Designing a minibinder against a Paenibacillus sensor histidine kinase

The binder covers a mostly helical surface of the Paenibacillus sensor histidine kinase that regulates citrate/malate metabolism, where aromatic and aliphatic side chains lie among charged ones. The binder has 92 residues, with an acidic leading stretch and two helices.

Target sequence: MMSKRPDYEQLVLDYAQSPAAAAAEDGDSEQNLRFIRLLNHYRHDWMNEIQVLFGYVKLKKYDKLESLMEKIKHKVQIESYVAKLGIPDLIVYLLAYQTEVREITLSIIMKQEIHLDELSVDPHRIYVMVREVMETFKHNARLAAEGEHALELHLLQEKDALLVRFVYQGDVKEASLMQSLQRIRQASVPGEAWEAVQVKENEAAVSILLLLNT

Starting binder: GDDDDDDDDDDDDDDDIDDDDDDDDDDDDRKRFRLFIKFLEIFWFLFLFVLENILEALKSGGEGEFFEIVEEPAEEFDKQFDKSVERLARSS

In silico complex, binder last:
Amino acid sequence: MMSKRPDYEQLVLDYAQSPAAAAAEDGDSEQNLRFIRLLNHYRHDWMNEIQVLFGYVKLKKYDKLESLMEKIKHKVQIESYVAKLGIPDLIVYLLAYQTEVREITLSIIMKQEIHLDELSVDPHRIYVMVREVMETFKHNARLAAEGEHALELHLLQEKDALLVRFVYQGDVKEASLMQSLQRIRQASVPGEAWEAVQVKENEAAVSILLLLNT
Amino acid sequence: GDDDDDDDDDDDDDDDIDDDDDDDDDDDDRKRFRLFIKFLEIFWFLFLFVLENILEALKSGGEGEFFEIVEEPAEEFDKQFDKSVERLARSS
Repeated sequence: MMSKRPDYEQLVLDYAQSPAAAAAEDGDSEQNLRFIRLLNHYRHDWMNEIQVLFGYVKLKKYDKLESLMEKIKHKVQIESYVAKLGIPDLIVYLLAYQTEVREITLSIIMKQEIHLDELSVDPHRIYVMVREVMETFKHNARLAAEGEHALELHLLQEKDALLVRFVYQGDVKEASLMQSLQRIRQASVPGEAWEAVQVKENEAAVSILLLLNT
Repeated sequence: GDDDDDDDDDDDDDDDIDDDDDDDDDDDDRKRFRLFIKFLEIFWFLFLFVLENILEALKSGGEGEFFEIVEEPAEEFDKQFDKSVERLARSS
């Protein structure tokens, strides 16, 4: 079995010997550091989860072991879907948000693969719109400071539209959040339909429909 | 609406799929991004492989077989994984 494993050591070595690695050392070192930081996060997260699984085995908590394994499998599937979205800036933004933003627990909810770069909508607009809304929720969480804050990002592709939905749970600075969301909405382009904006004391939701096709 | 979050500045010039406007440096940026994704996929593949082995051990065995099936391969796997990550970290 071990002799049949992919040669990931060779893959890592090939990257280390590449001209891209040399160039990253010079002028693009911040982007390379971001990638390395993300990879180290996934390594540490993976190692921590394996240790928890071993703990459940040693404590004979097999129902918790099975439950955690299914949660991890689903998490990895979602991360794989994110990596396939086709918009590099958005992919890196979402992965970095999920791993490095401490004020909010981000959950990305996708029921199927979506290739955003194959849709009839400008990929850059998708990235900017998602980033601006998510940055607004991050800012709100920092202002609120206390308590647990959670953000769900739902992506659902239908025949004629892409639904982008944000669901926030936690303390909300209502006037500030509404004002920021309204500025983003006012800057929207044709084809971006804001179907719902709901802002309450401890929750908020934004639904944006990106119209596809002609 | 800019933010002061230090860890999420990822809107570098290398995200453009249409390269008609771009120079030679964009090919290197696309190559780096693809390598990053490929390494991530390798990590996910190895992780799912270990999970599937753990799940099979639970289905087939008593607790004694479970420890042998899970602990020994996971320790060896973790050693190989650490070697690979250290090589990547040293290369930058």

All structures and effects described here are computed, and none has been checked in the laboratory. Each variant is compared with the template, the best design up to that point. Mutations are always in the binder, and target residues are marked as such.

1. What does F33->Y/E63->D do? Predicted affinity is lower. In the template, F33 on the first helix rests against target F35, P88, I91 and V92, while loop residue E63 forms a salt bridge with target K60 and a hydrogen bond with target Y62. A shorter aspartate might not reach these partners, but the variant has no reliable pose to show this.

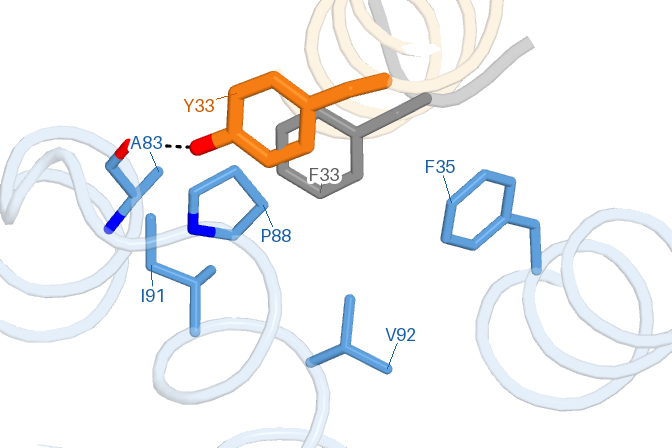
F33->Y near target F35, P88, I91 and V92, with the old side chain gray, the new one orange and target residues blue. In every panel, a dashed line is a polar contact in that particular model; the discussion ignores those that don't recur across predictions.

2. How does L88->I, on the second helix, fare? Predicted affinity is essentially unchanged, and the template stays. Leucine only grazes target Y15 and L39. In a shifted pose, isoleucine meets target N32 and makes a backbone hydrogen bond with it, to no evident advantage.

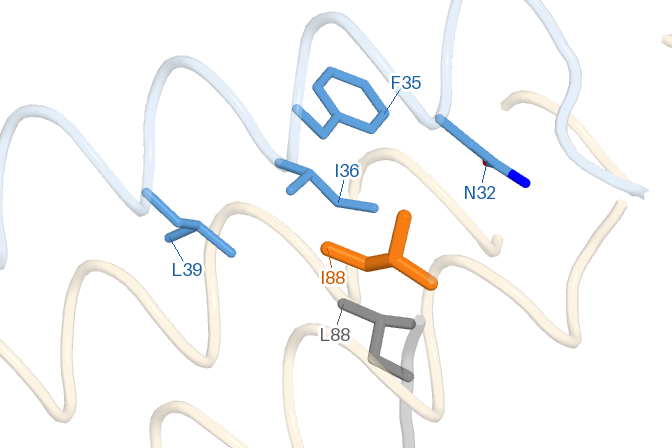
L88->I near target N32, F35, I36 and L39, with the old binder laid onto the new pose.

3. What about D7->F/F33->H? The pair is predicted to impair binding. Loop residue D7 has no lasting target contact, and histidine puts a more polar ring against the hydrophobic patch around target P88. With no dependable pose, the cause stays open.

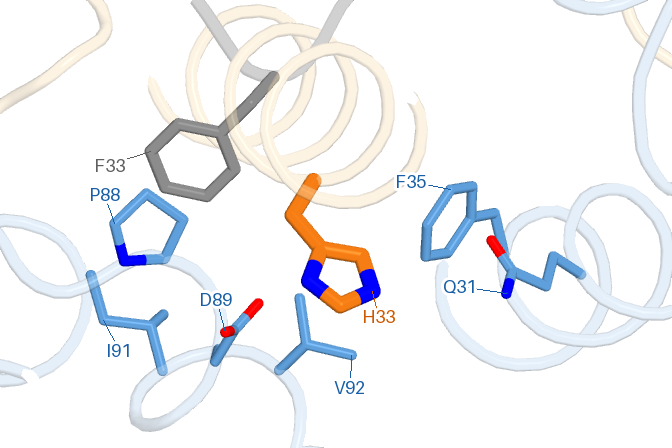
F33->H near target Q31, F35, P88, D89, I91 and V92.

4. How does W44->R/L51->V/E75->D/F81->M compare? It is expected to enhance affinity and becomes the template. R44 gives up tryptophan's hydrogen bond to target E79 and its contact with target A83, but reaches target W46. Flexible M81 also reaches W46 while keeping target R43. V51 trades target I72 for L53, and D75 stays off the interface. Packing around W46 may help, though no mutation is isolated.

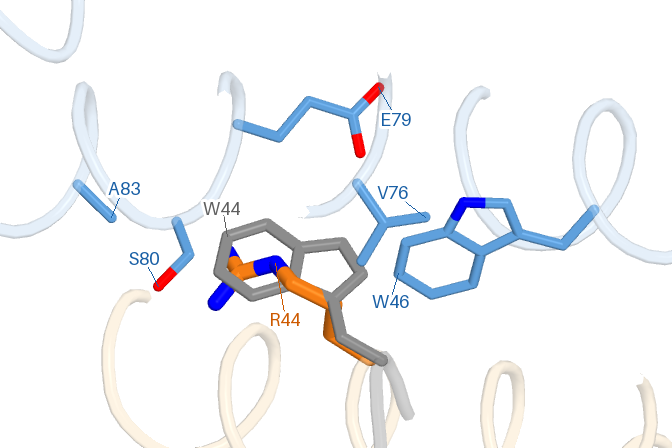
W44->R near target W46, V76, E79, S80 and A83.

5. What follows from F33->N/F49->Y? Predicted affinity is higher, and both mutations are carried forward. N33 leaves target F35 and I91 but hydrogen-bonds to target Q31 and D89, suggesting that the rim of this patch accommodates a small polar group. Y49 keeps only target P6 from phenylalanine's contacts near the target's N-terminus. Either change could account for the gain.

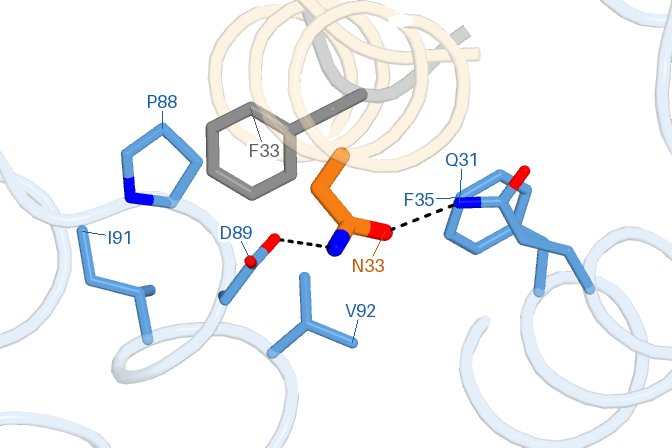
F33->N near target Q31, F35, P88, D89, I91 and V92.

6. What does M81->Y do alone? Predicted affinity is much lower, and no credible pose emerges. Methionine lies among target L39, R43 and W46, where a rigid ring with a hydroxyl probably fits less easily than a bendable chain.

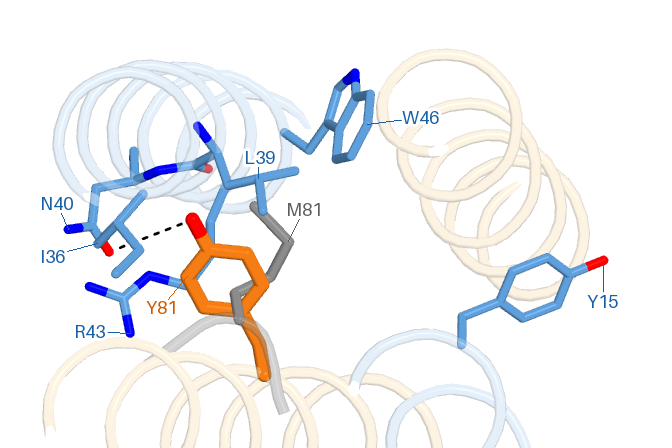
M81->Y near target L39, R43 and W46.

7. How does F47->I/F66->G fare? It is expected to reduce affinity sharply, and the pose becomes uncertain. In the template, F47 sits among target W46, E49, I50, I72 and V76, and F66 covers target F54 and V57. Removing both rings probably sacrifices hydrophobic packing, and glycine may also loosen the second helix.

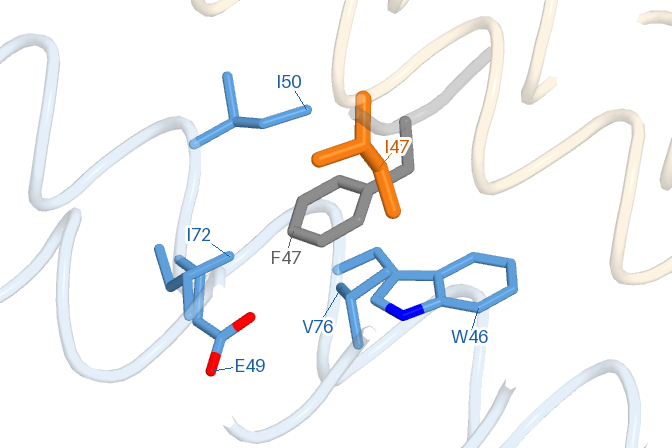
F47->I near target W46, E49, I50, I72 and V76, with the variant laid onto the earlier pose.

8. What comes of R30->K/R32->L/E56->W/V85->I? Predicted affinity is lower. K30 moves from target P88 to D89. L32 adds contact with target A23 but cannot keep arginine's hydrogen bond to target Q31, and binder D29 loses its backbone bond to Q31 too. W56 finds no steady partner, and I85 keeps valine's neighbors, target L39 and N40. The lost hydrogen bonds may explain the decline.

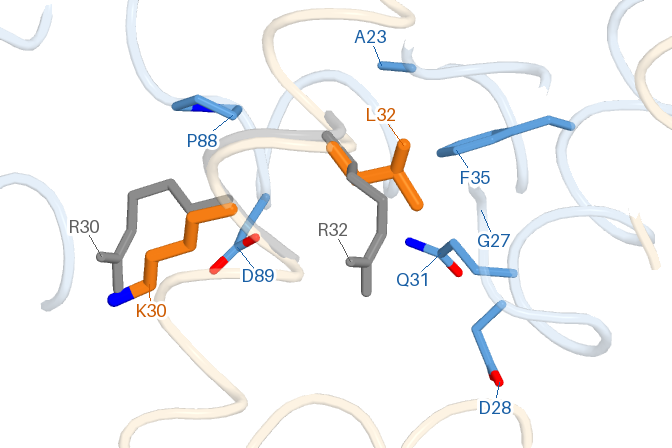
R32->L and R30->K near target A23, Q31, F35, P88 and D89.

9. And F66->I/R87->K? This variant is predicted to impair binding. K87 forms a salt bridge with target E25, whereas arginine only brushes target A16. However, I66 keeps target V57 while losing F54, and binder D29 loses its bond to target Q31. The new charge pair apparently does not offset these losses.

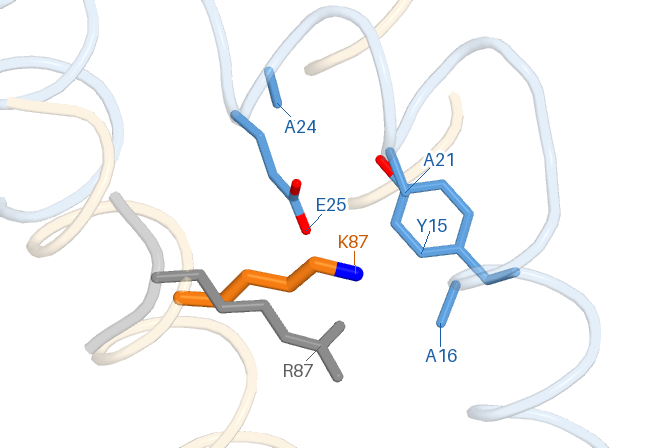
R87->K near target Y15, A16 and E25.

10. What does R32->L/F39->Y/E41->R/E76->Q do? Predicted affinity is far lower, with no trustworthy pose. The mutations remove the side chain that hydrogen-bonds to target Q31, add a hydroxyl near target Y15 and L39, reverse a charge beside target A83 and neutralize one beside target Y8. Their effects cannot be separated.

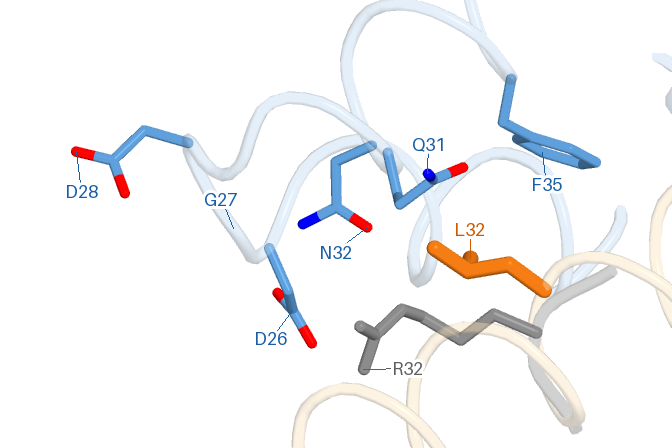
R32->L near target D28, Q31, N32 and F35.

11. How does L46->K/L88->M compare? It is predicted to improve binding and becomes the template. L46 hardly reaches target L11, and K46 has no steady partner, so a charge seems tolerable there. As the pose shifts, M88 keeps leucine's contacts with target F35 and I36, adds target Y15 and makes a backbone hydrogen bond to target N32. Methionine's reach may help, though it is not tested alone.

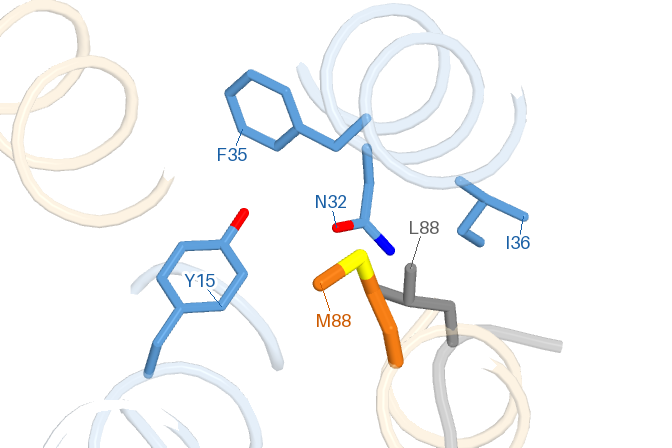
L88->M near target Y15, N32, F35 and I36, with the old binder laid onto the new pose.

12. What happens with F47->M/M81->Y? The pair is expected to reduce affinity greatly, and its placement is unreliable. Methionine replaces the ring lodged between target W46, I50, I72 and V76. Since M81->Y alone is costly in variant 6, the contribution of position 47 is unclear.

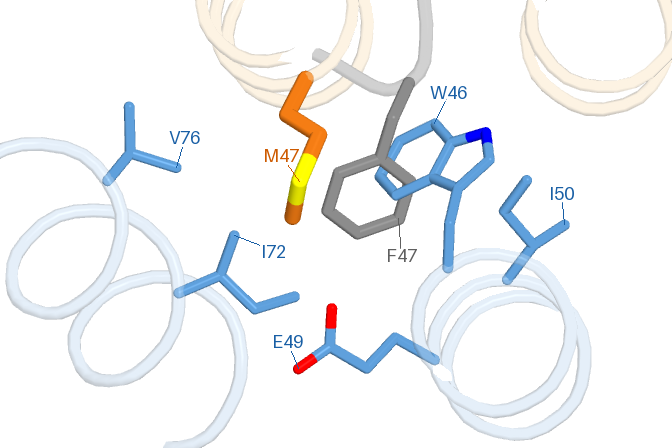
F47->M near target W46, E49, I50, I72 and V76.

13. What about D9->G/A74->I? Predicted affinity is lower. Loop position 9 stays off the interface. On the second helix, I74 presses against target I50, which alanine only skims, but binder I54 loses target L65 and M81 loses target M47. The added bulk may disturb neighboring packing, even though binder F67 gains target F54 and V57.

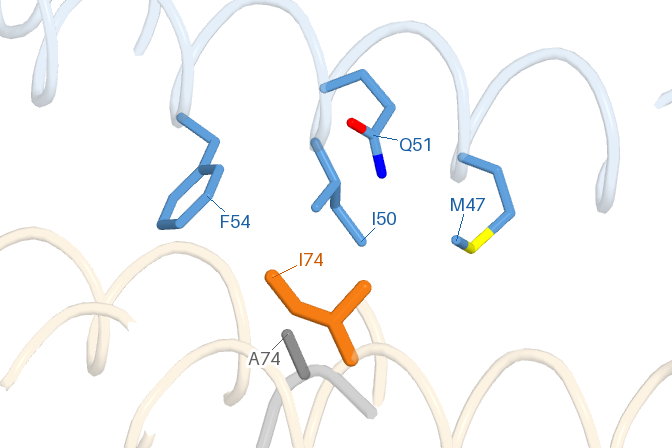
A74->I near target M47, I50, Q51 and F54.

14. How does E41->D/L55->K fare? It is predicted to impair binding severely, leaving no convincing pose. In the template, E41 lies against target A83 and L55 against target M69. Aspartate shortens the reach and favors a helix less, while lysine brings charge to a hydrophobic contact. Either could be responsible.

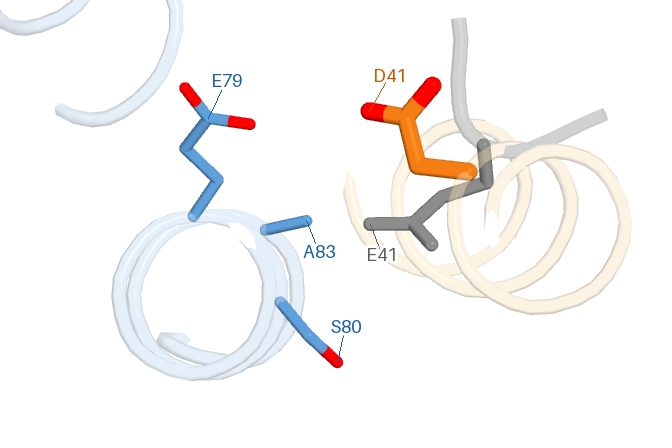
E41->D near target E79, S80 and A83, with the variant laid onto the earlier pose.

15. What does M81->Y do in the present template? Predicted affinity is lower. Tyrosine keeps target R43 and W46 and hydrogen-bonds to the backbone of target L39, but loses target M47, while binder M88 loses target F35. The ring seems to be accommodated at the expense of other packing.

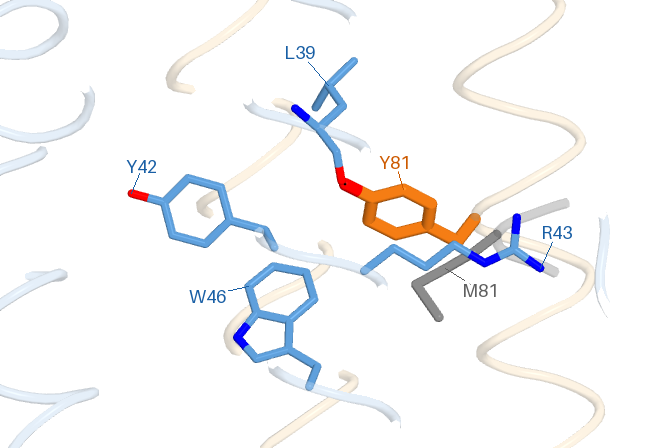
M81->Y near target L39, Y42, R43 and W46, with the old binder laid onto the new pose.

16. What results from F39->L/I42->M, on the first helix? The pair is expected to enhance affinity and is kept. Binder L39 retains target V12 but leaves target L39, and M42 touches target Y8 as isoleucine does. Binder L40 gains target W46, and M81 exchanges target M47 for L39. The helices may settle more comfortably, but the contacts give no clear explanation.

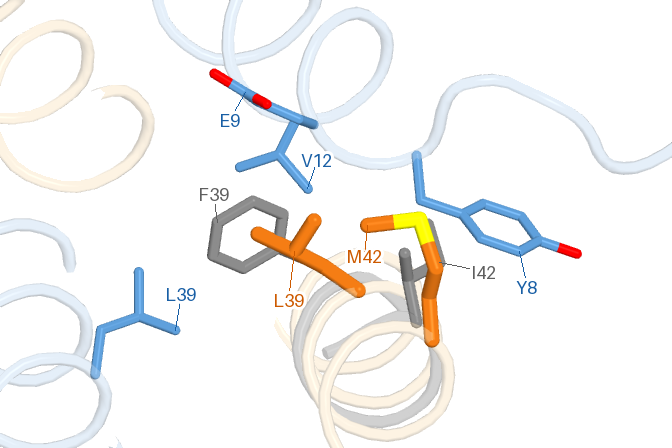
F39->L and I42->M near target Y8, E9, V12 and L39.

17. How does L48->K/R87->N compare? Predicted affinity is about the same, so the template stands. L48 only grazes target K73 and V76, and lysine still grazes V76. N87 loses arginine's faint contact with target L13. Both positions appear peripheral in this template.

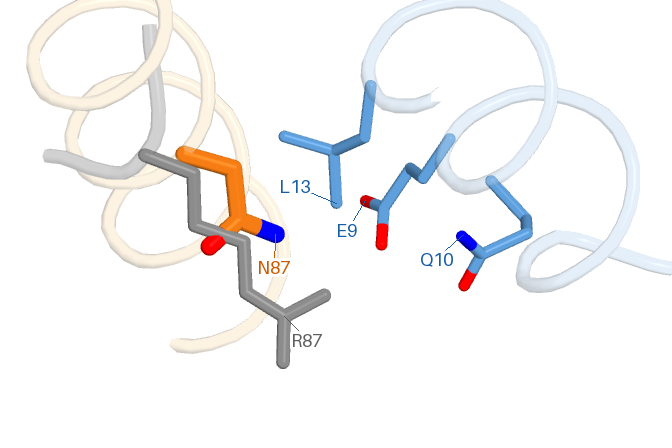
R87->N near target E9, Q10 and L13.

18. What does N33->T do? It is predicted to improve binding and becomes the template. Threonine gives up hydrogen bonds to target Q31 and D89 and contact with V92, but keeps target P88 and regains F35, perhaps through its methyl group. Binder R32 switches from target Q31 to hydrogen bonds with target S18 and the backbone of Y15. The gain may come partly from this rearrangement.

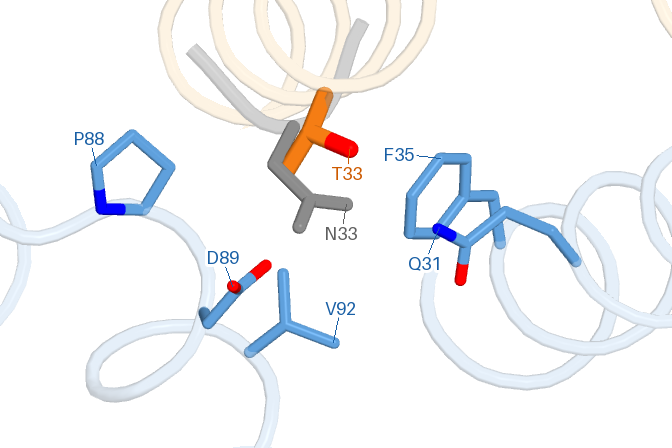
N33->T near target Q31, F35, P88, D89 and V92.

Variant 18 is the best design overall, with a confidently modelled interface and much higher predicted affinity than the start. It carries F33->T/F39->L/I42->M/W44->R/L46->K/F49->Y/L51->V/E75->D/F81->M/L88->M.

Final binder: GDDDDDDDDDDDDDDDIDDDDDDDDDDDDRKRTRLFIKLLEMFRFKFLYVVENILEALKSGGEGEFFEIVEEPADEFDKQMDKSVERMARSS

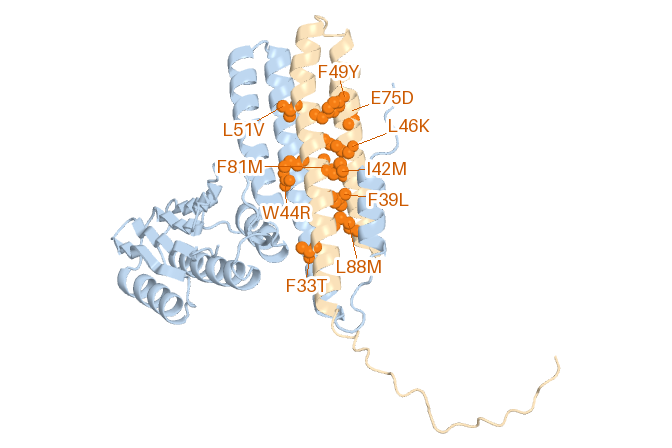
The final complex, with the target pale blue, the binder pale orange and side chains that differ from the start as orange spheres.

For this target, the predictions favor a long hydrophobic face on the binder. F47 lies among target W46, I50, I72 and V76, with V51 and L55 on target M69, and F66 on target F54 and V57. Flexible methionines appear to suit position 81, by target R43, W46 and M47, and position 88, by target Y15, F35 and I36. Aliphatic L39 and M42 meet target Y8, and small threonine is the preferred residue tried at 33, beside target F35 and P88.

Polar contacts complete the modelled interface: R32 bonds to target Y15 and S18, E41 to target S80, R44 to target E79, and D78 and D82 to target R43. The predictions argue most directly against tyrosine at 81. From combined mutations, they also discourage replacing the rings at 47 and 66, placing leucine at 32, enlarging 74, shortening 41 or putting a charge at 55.